Student: The target is a bacterial KikA-like protein. Which part of it does the minibinder cover?

Tutor: Mainly a long, largely hydrophobic helix near the N-terminus, along with a second helix and a nearby loop. The structures and binding effects here are all computed, so experiments might show something different.

Student: The target sequence is: MDKRERMSKLRTVAKILLMYCIFSSASAFAEGNTKGDPCLAFTCMAGKLQGNEATSGPDCVMGRQSFFEIRIYTPYYNPGATAAARKVFLSTCPMTTISENKNTLELIIQRYGRSFQE

The 85-residue binder starts as: PSAEELGERLADTLVKFLRGDISERELTEYVRERHREEPIAALLPITYRYAERRAREAEDEEDRELYAEVATLMAELIEFLARMA

Folding the sequences together gives this model.
């Protein structure tokens, strides 16, 4: 009884929230998920993907940390949702709109998006 | 009010609705007003983290369950919307 009513209310919440979210921009979504700089994170994760020693310094420790600290639980760690949130976060950097960087973004997410930690 | 404050208030309002303290009409109006202040999609990650924290810290079993349900729903919506992007 209580469970059926609760489930009905949860479906109601989902419908109301989705109605307002369908046309929302990725940048609005990513802004609410982390306080890190998405351009720094993208640059540093691209360097990690490519084995670039120039991005191994302390600034990129912070850049990579801002990527990996995005974690979603439902209630256990959810790798799919985590990868999705990380992709949206990096996508807010305008540099990722360039076609070469779009490919790099996809590879970053493919390799690192689901990982719990670095 | 900041986006962070709005997202936290959204979580609390969703819990009130799940408890039966506010009606579906009241919830609909609340969400519409918040959307004018910040896009709802921008609030979802904030609402998720706040609800997840409230569920972990809850002393009351009902609070734990309600905030955990809100957090689970937020994570599902985030995943769905990110796939659409």
């Amino acid at each position: 009884m209580d469970k059926r009513e609760r489930m009905s209310k949860l479906r109601t919440v989902a419908k109301i929230l989705l109605m307002y979210c369908i046309f929302s921009s990725a940048s609005a979504f990513a802004e609410g998920n982390t306080k890190g700089d998405p351009c720094l994170a993208f640059t540093c994760m691209a360097g990690k993907l490519q084995g670039n020693e120039a991005t191994s310094g302390p600034d990129c420790v912070m850049g990579r940390q801002s990527f990996f600290e995005i974690r979603i639980y439902t209630p256990y760690y959810n790798p799919g949702a985590t990868a999705a949130a990380r992709k949206v976060f990096l996508s807010t950097c305008p540099m990722t709109t360039i076609s070469e960087n779009k490919n790099t973004l996809e590879l970053i997410i493919q390799r690192y998006g689901r990982s719990f930690q670095e | 009010p900041s986006a962070e404050e709005l997202g936290e208030r959204l979580a609390d309002t969703l819990v009130k609705f799940l408890r039966g303290d506010i009606s579906e009409r009241e919830l609909t109006e609340y969400v519409r007003e918040r959307h004018r202040e910040e896009p709802i999609a921008a609030l979802l990650p904030i609402t998720y983290r706040y609800a997840e924290r409230r569920a972990r810290e809850a002393e009351d079993e009902e609070d734990r369950e309600l905030y955990a349900e809100v957090a689970t729903l937020m994570a599902e919506l985030i995943e769905f919307l990110a796939r659409m992007a």

Can Y48H be regarded as beneficial for engaging the target?

Tutor: Yes, it is predicted to be beneficial. Tyr48, in the binder's third helix, rests against target Ile72 and hydrogen-bonds to the Tyr73 backbone. His48 lies against Tyr73 instead, while binder Arg49 and Glu79 gain hydrogen bonds to the target. The smaller ring may fit this loop more easily. The change is kept.

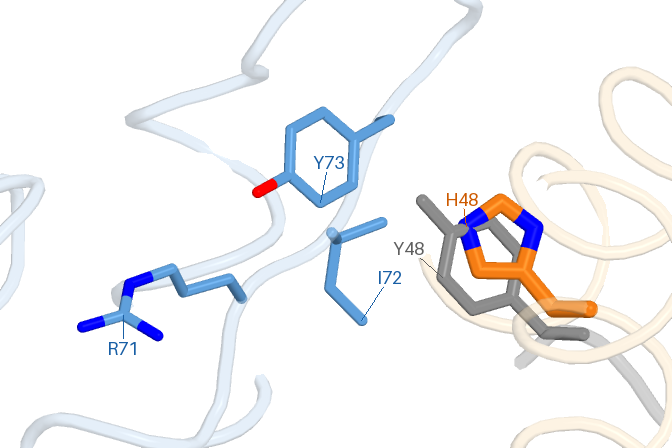
Y48H beside target Arg71, Ile72 and Tyr73, with the old side chain gray, the new one orange and target residues blue. Here and below, any dashes link polar atoms that lie close in one sampled model; the text goes by what most predictions agree on, which may be fewer bonds.

Student: Building on that, is binding preserved in the A75W mutant?

Tutor: No, predicted binding is reduced. Ala75, in the binder's fourth helix, touches target Thr74, whereas tryptophan reaches Phe116 and Gln117. The binder shifts, and its Ala42 and Pro45 lose contacts, so the bulky ring probably disturbs the wider fit. Ala75 stays.

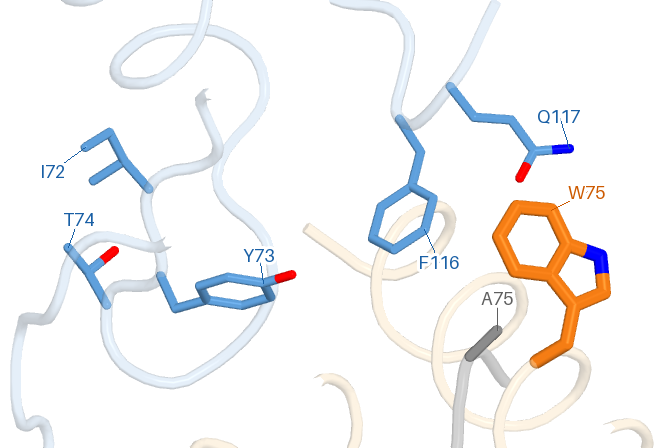
A75W with target Ile72, Tyr73, Thr74, Phe116 and Gln117.

Student: I'm thinking about F80Y+L81D. Is it worth it?

Tutor: Probably not; binding is predicted to fall sharply, and the pair is dropped. Binder Phe80 and Leu81 cover target Leu18 and Cys21, but the mutant cannot be placed reliably on the target. Burying a charged aspartate on that hydrophobic surface is a plausible cause, though the changes cannot be separated.

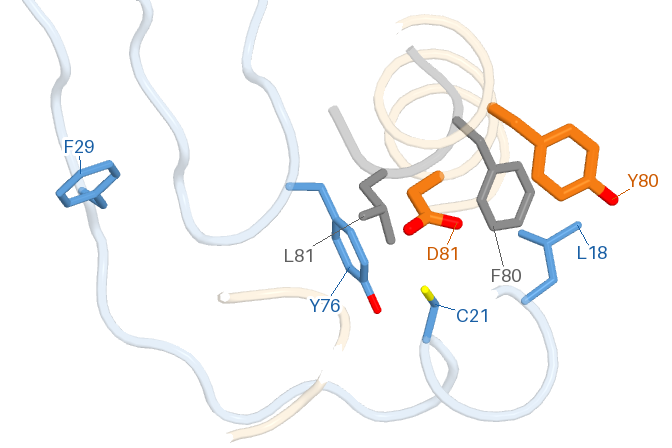
F80Y+L81D with target Leu18, Cys21, Phe29 and Tyr76.

Student: Describe the binding consequence of I46A.

Tutor: Decline, by prediction. Ile46, in the binder's third helix, only grazes target Gly32, and alanine makes no lasting contact. Binder Pro45 and Arg49 also lose their hold on Gly32, which suggests that isoleucine supports its neighbors. It stays.

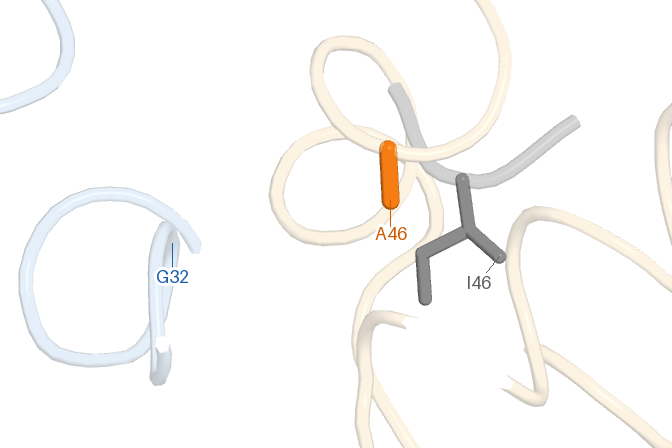
I46A with target Gly32.

Student: Does F17T make the association less stable?

Tutor: Yes, the modelled association is less stable. Phe17, in the binder's first helix, spreads over target Lys9, Thr12 and Val13, with a backbone hydrogen bond to Lys9. Threonine loses that bond and only brushes Lys9 and Val13. It seems too small and polar for this patch, so Phe17 remains.

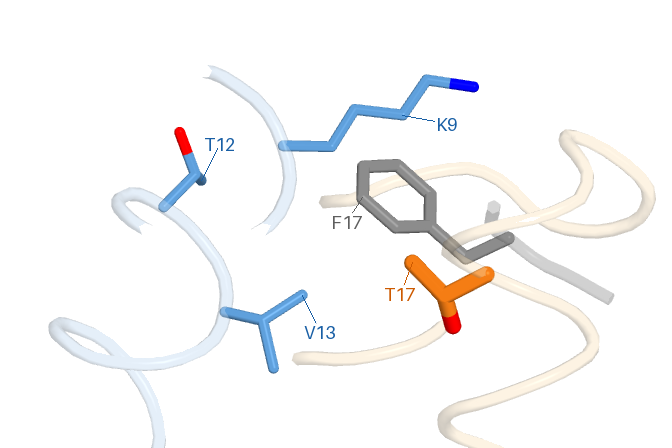
F17T with target Lys9, Thr12 and Val13.

Student: Would the binder bind better or worse after I40K+L81M?

Tutor: Worse, the prediction says, so neither is kept. Binder Ile40 contacts target Tyr20 and Cys21, and binder Leu81 also meets Cys21. In the shifted mutant, the lysine lies against target Ala28, while the methionine only skims Cys21, Ile22 and Val88. Looser hydrophobic cover around Cys21 may be the cost, from either change or both.

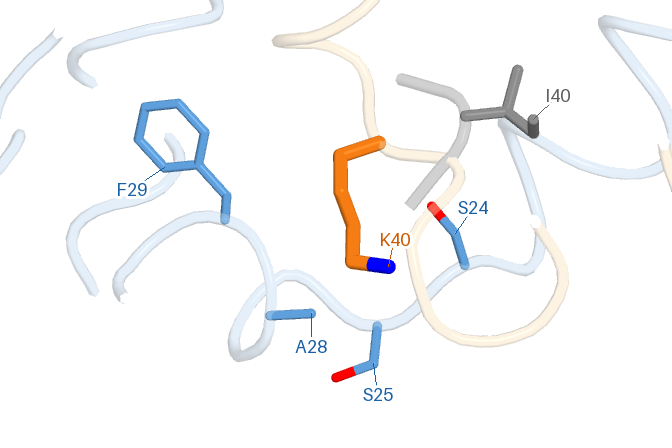
I40K with target Ser24, Ser25, Ala28 and Phe29, the old binder overlaid on the new pose.

Student: Can P45Y+A82M be regarded as beneficial?

Tutor: No, it is predicted to be inconsequential. Binder Pro45 touches target Gly32 and Asn33; tyrosine reaches Asn33, Ile70 and Ile72, with hydrogen bonds to Asn33 and the Arg71 backbone. Binder Met82 adds target Val88 to alanine's contacts with Phe29 and Ala84. However, binder Arg49 loses its hydrogen bond and sits near the similarly charged target Lys35, perhaps cancelling the gains. The pair is set aside.

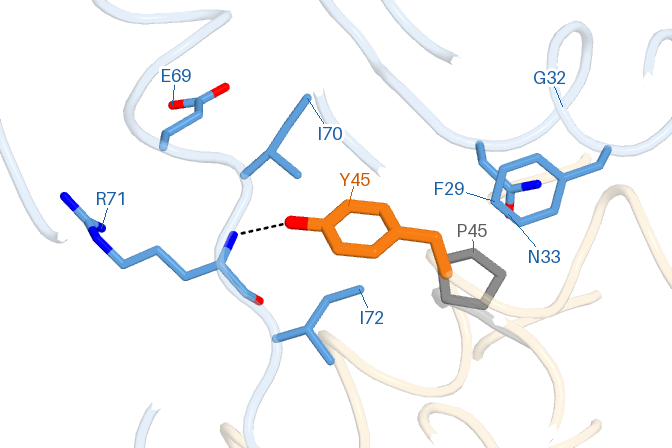
P45Y with target Gly32, Asn33, Ile70, Arg71 and Ile72.

Student: Is binding preserved in the A82P mutant?

Tutor: No, it is expected to weaken. Proline keeps the contact with target Ala84 but loses Phe29, and contacts from the binder's third helix go too. Lacking a backbone amide hydrogen, proline may distort the end of the fourth helix. Ala82 stays.

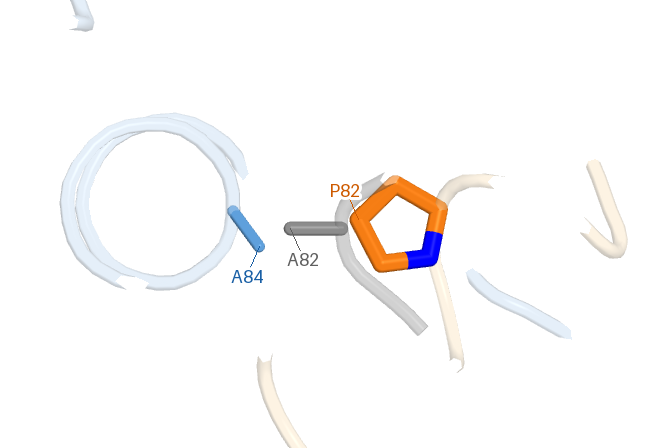
A82P with target Ala84, the old binder overlaid on the new pose.

Student: Is R19Q+A82V worth making?

Tutor: Not for binding; no real difference is expected. Binder position 19 hardly reaches target Met1 and Lys9 with either side chain. Valine at 82 adds target Ala85 and Val88, while binder Glu79 loses its hydrogen bond to target Asn78. Extra contact at 82 again comes without a net gain, and neither change is kept.

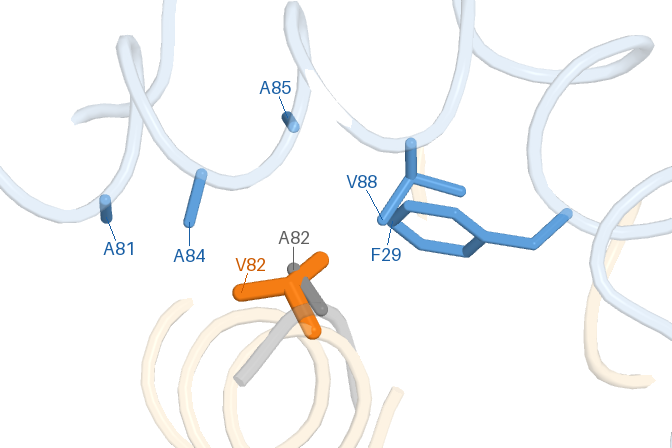
A82V with target Phe29, Ala81, Ala84, Ala85 and Val88.

Student: What does F17L do to binding?

Tutor: Decline, as computed. Leucine retains the contact and backbone hydrogen bond with target Lys9 but gives up Thr12 and Val13. Taken with the threonine mutant, this suggests that hydrophobicity alone is insufficient and the ring's breadth matters. Binder Phe17 stays.

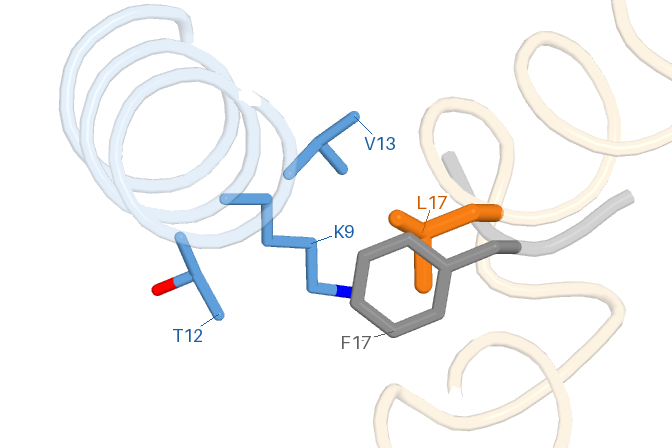
F17L with target Lys9, Thr12 and Val13.

Student: Does L73M make the complex less stable?

Tutor: Yes, it is predicted to be less stable. Leu73, in the binder's fourth helix, sits against target Val13; methionine meets Leu10 and Ala14 instead, and binder Glu79 loses its hydrogen bond. Branched leucine may fit better than a flexible chain, though the contacts do not settle it. Leucine is retained.

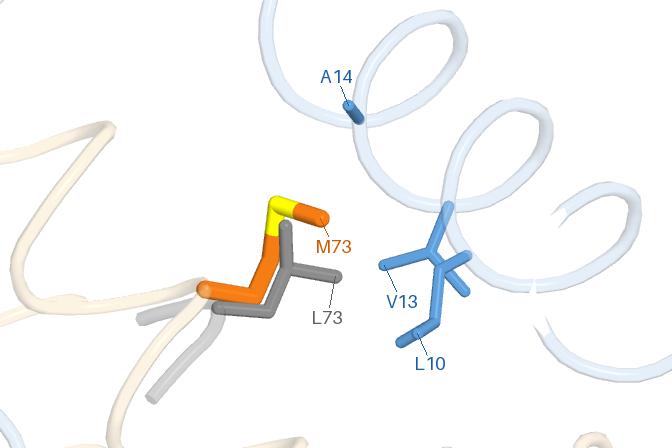
L73M with target Leu10, Val13 and Ala14.

Student: Would binding be better or worse after H35A?

Tutor: Much better, according to the prediction. His35, in the binder's second helix, leans on target Tyr20, which alanine only just reaches. The binder resettles: its Arg32 now meets Tyr20, its Pro39 moves from target Ala28 to Thr92, and its Pro45 gains target Ile70. Removing the ring plausibly makes room for a better overall fit. With Y48H and H35A, this becomes the best design so far.

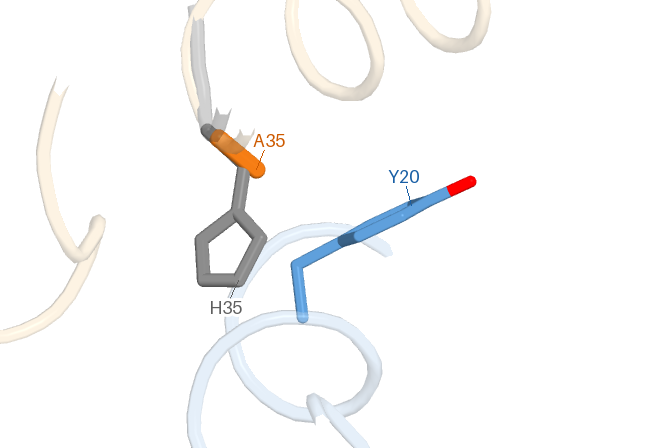
H35A with target Tyr20, the old binder overlaid on the new pose.

Student: Can L27A be counted as beneficial on that background?

Tutor: No, it is predicted to be detrimental. Leu27, also in the binder's second helix, covers target Ile16, while alanine has no stable contact. Binder Met74 loses target Leu17 as well. Trimming here probably just leaves a gap, so Leu27 stays.

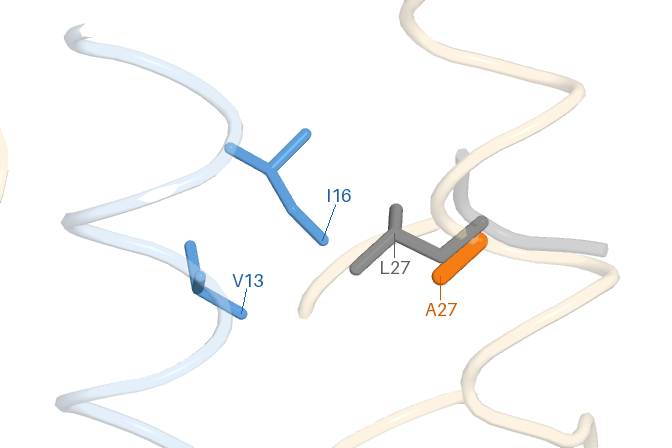
L27A with target Val13 and Ile16.

Student: Is binding preserved with R49Q+E52R?

Tutor: Preserved and improved, by prediction. Old and new side chains do similar jobs: binder position 49 hydrogen-bonds to the backbone of target Glu69, and position 52 lies against target Tyr73. The contacts therefore do not explain the gain. Rearranged charge beside the loop might help, but neither change can be credited alone. Both join the best design so far.

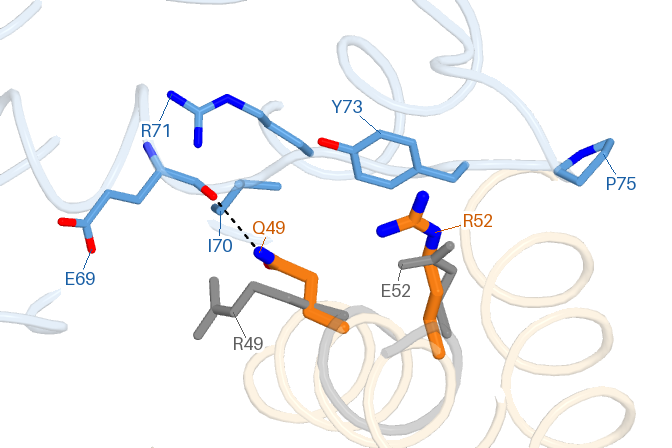
R49Q+E52R with target Glu69, Ile70, Arg71, Tyr73 and Pro75.

Student: What about I40V? Is it worthwhile?

Tutor: Not for binding, which is expected to stay similar. Binder Ile40 touches target Cys21, and valine touches both Cys21 and Tyr20. Either branched hydrophobic side chain seems adequate, and isoleucine remains.

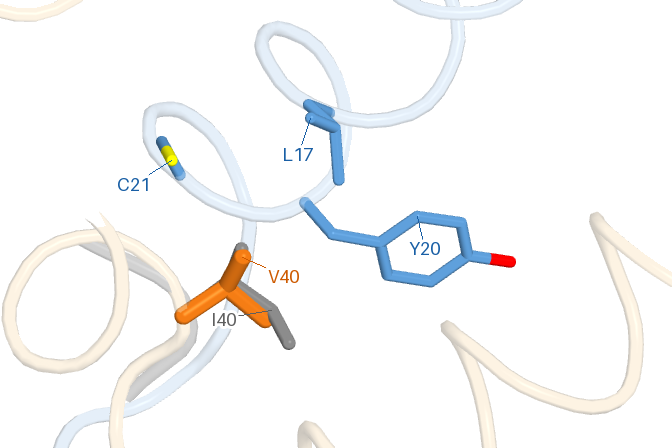
I40V with target Leu17, Tyr20 and Cys21.

Student: Give me a verdict on the effect of L77Q on binding.

Tutor: Decline is the prediction. Leu77, in the binder's fourth helix, nestles among target Ala14, Leu17 and Leu18; glutamine keeps only Ala14. A polar amide likely suits this nonpolar face poorly, and the change is discarded.

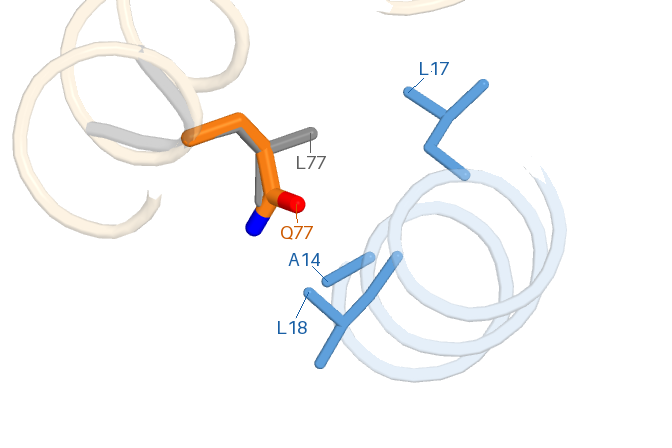
L77Q with target Ala14, Leu17 and Leu18.

Student: Does E38Y make the association less stable?

Tutor: No, the computed association becomes more stable. Glu38, in the loop between the binder's second and third helices, has no consistent partner on the target. Tyrosine lies against target Gly36 and hydrogen-bonds to its backbone, while binder Ala42 gains target Phe89. Glycine leaves its backbone accessible, which may suit a flat ring bearing a hydroxyl. The change is kept.

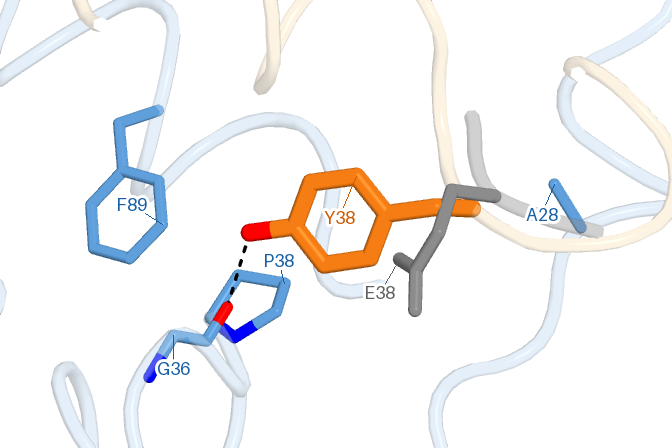
E38Y with target Ala28, Gly36, Pro38 and Phe89.

Student: Would it bind better or worse after R36K?

Tutor: Neither; predicted binding is similar. Arg36, in the binder's second helix, grazes target Ser27, and lysine grazes Ala28. Exchanging one positive side chain for another at the rim apparently matters little. Arg36 stays.

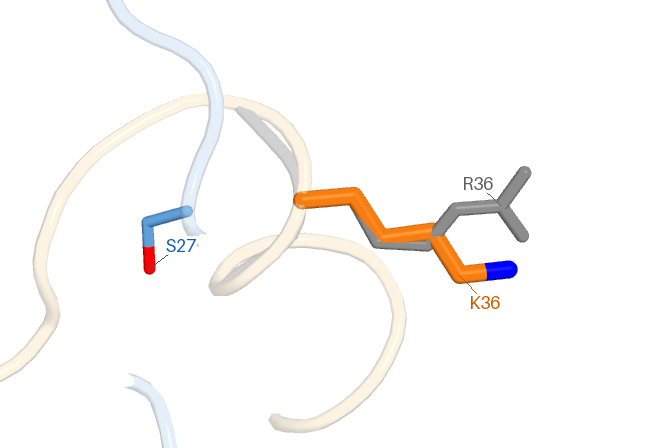
R36K with target Ser27.

Student: Which design comes out best overall?

Tutor: The one carrying H35A+E38Y+Y48H+R49Q+E52R. It is predicted to bind far better than the starting design, and its interface is modelled with confidence.

Its sequence is: PSAEELGERLADTLVKFLRGDISERELTEYVRERAREYPIAALLPITHQYARRRAREAEDEEDRELYAEVATLMAELIEFLARMA

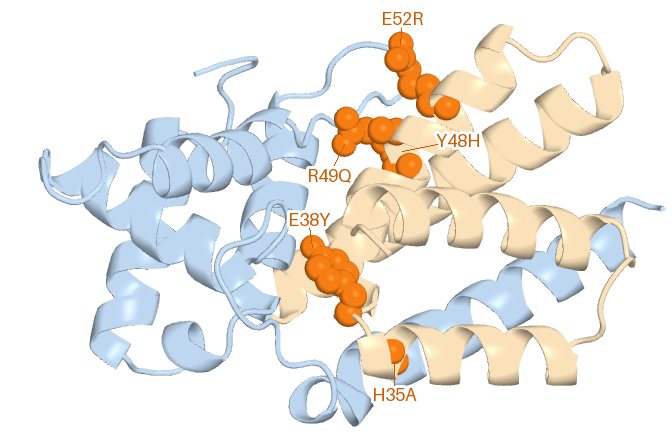
The whole final complex, with the target pale blue, the binder pale orange and side chains that differ from the start as orange spheres.

Student: So what does this target want from a binder?

Tutor: The predictions favor close hydrophobic cover along its N-terminal helix. That means a broad ring at binder position 17 over target Lys9, Thr12 and Val13, and leucines at binder positions 27, 73 and 77 against the stretch from target Val13 to Leu18. Around target Leu18 and Cys21, they favor isoleucine or valine at binder position 40 and retaining binder Phe80 and Leu81, though the evidence for those two comes only from paired changes.

Beyond that core, they favor a small alanine at binder position 35 beside target Tyr20, and tyrosine at 38 to reach the target's Gly36 backbone. Along the target loop from Glu69 to Tyr73, they favor binder His48 and the pair Gln49 and Arg52.

The things to avoid in the binder are shrinking positions 17, 27 or 46, putting polar or charged groups on the hydrophobic face, tryptophan at 75 and proline at 82. New contacts at one position are a poor guide to predicted binding unless the rest of the interface holds too.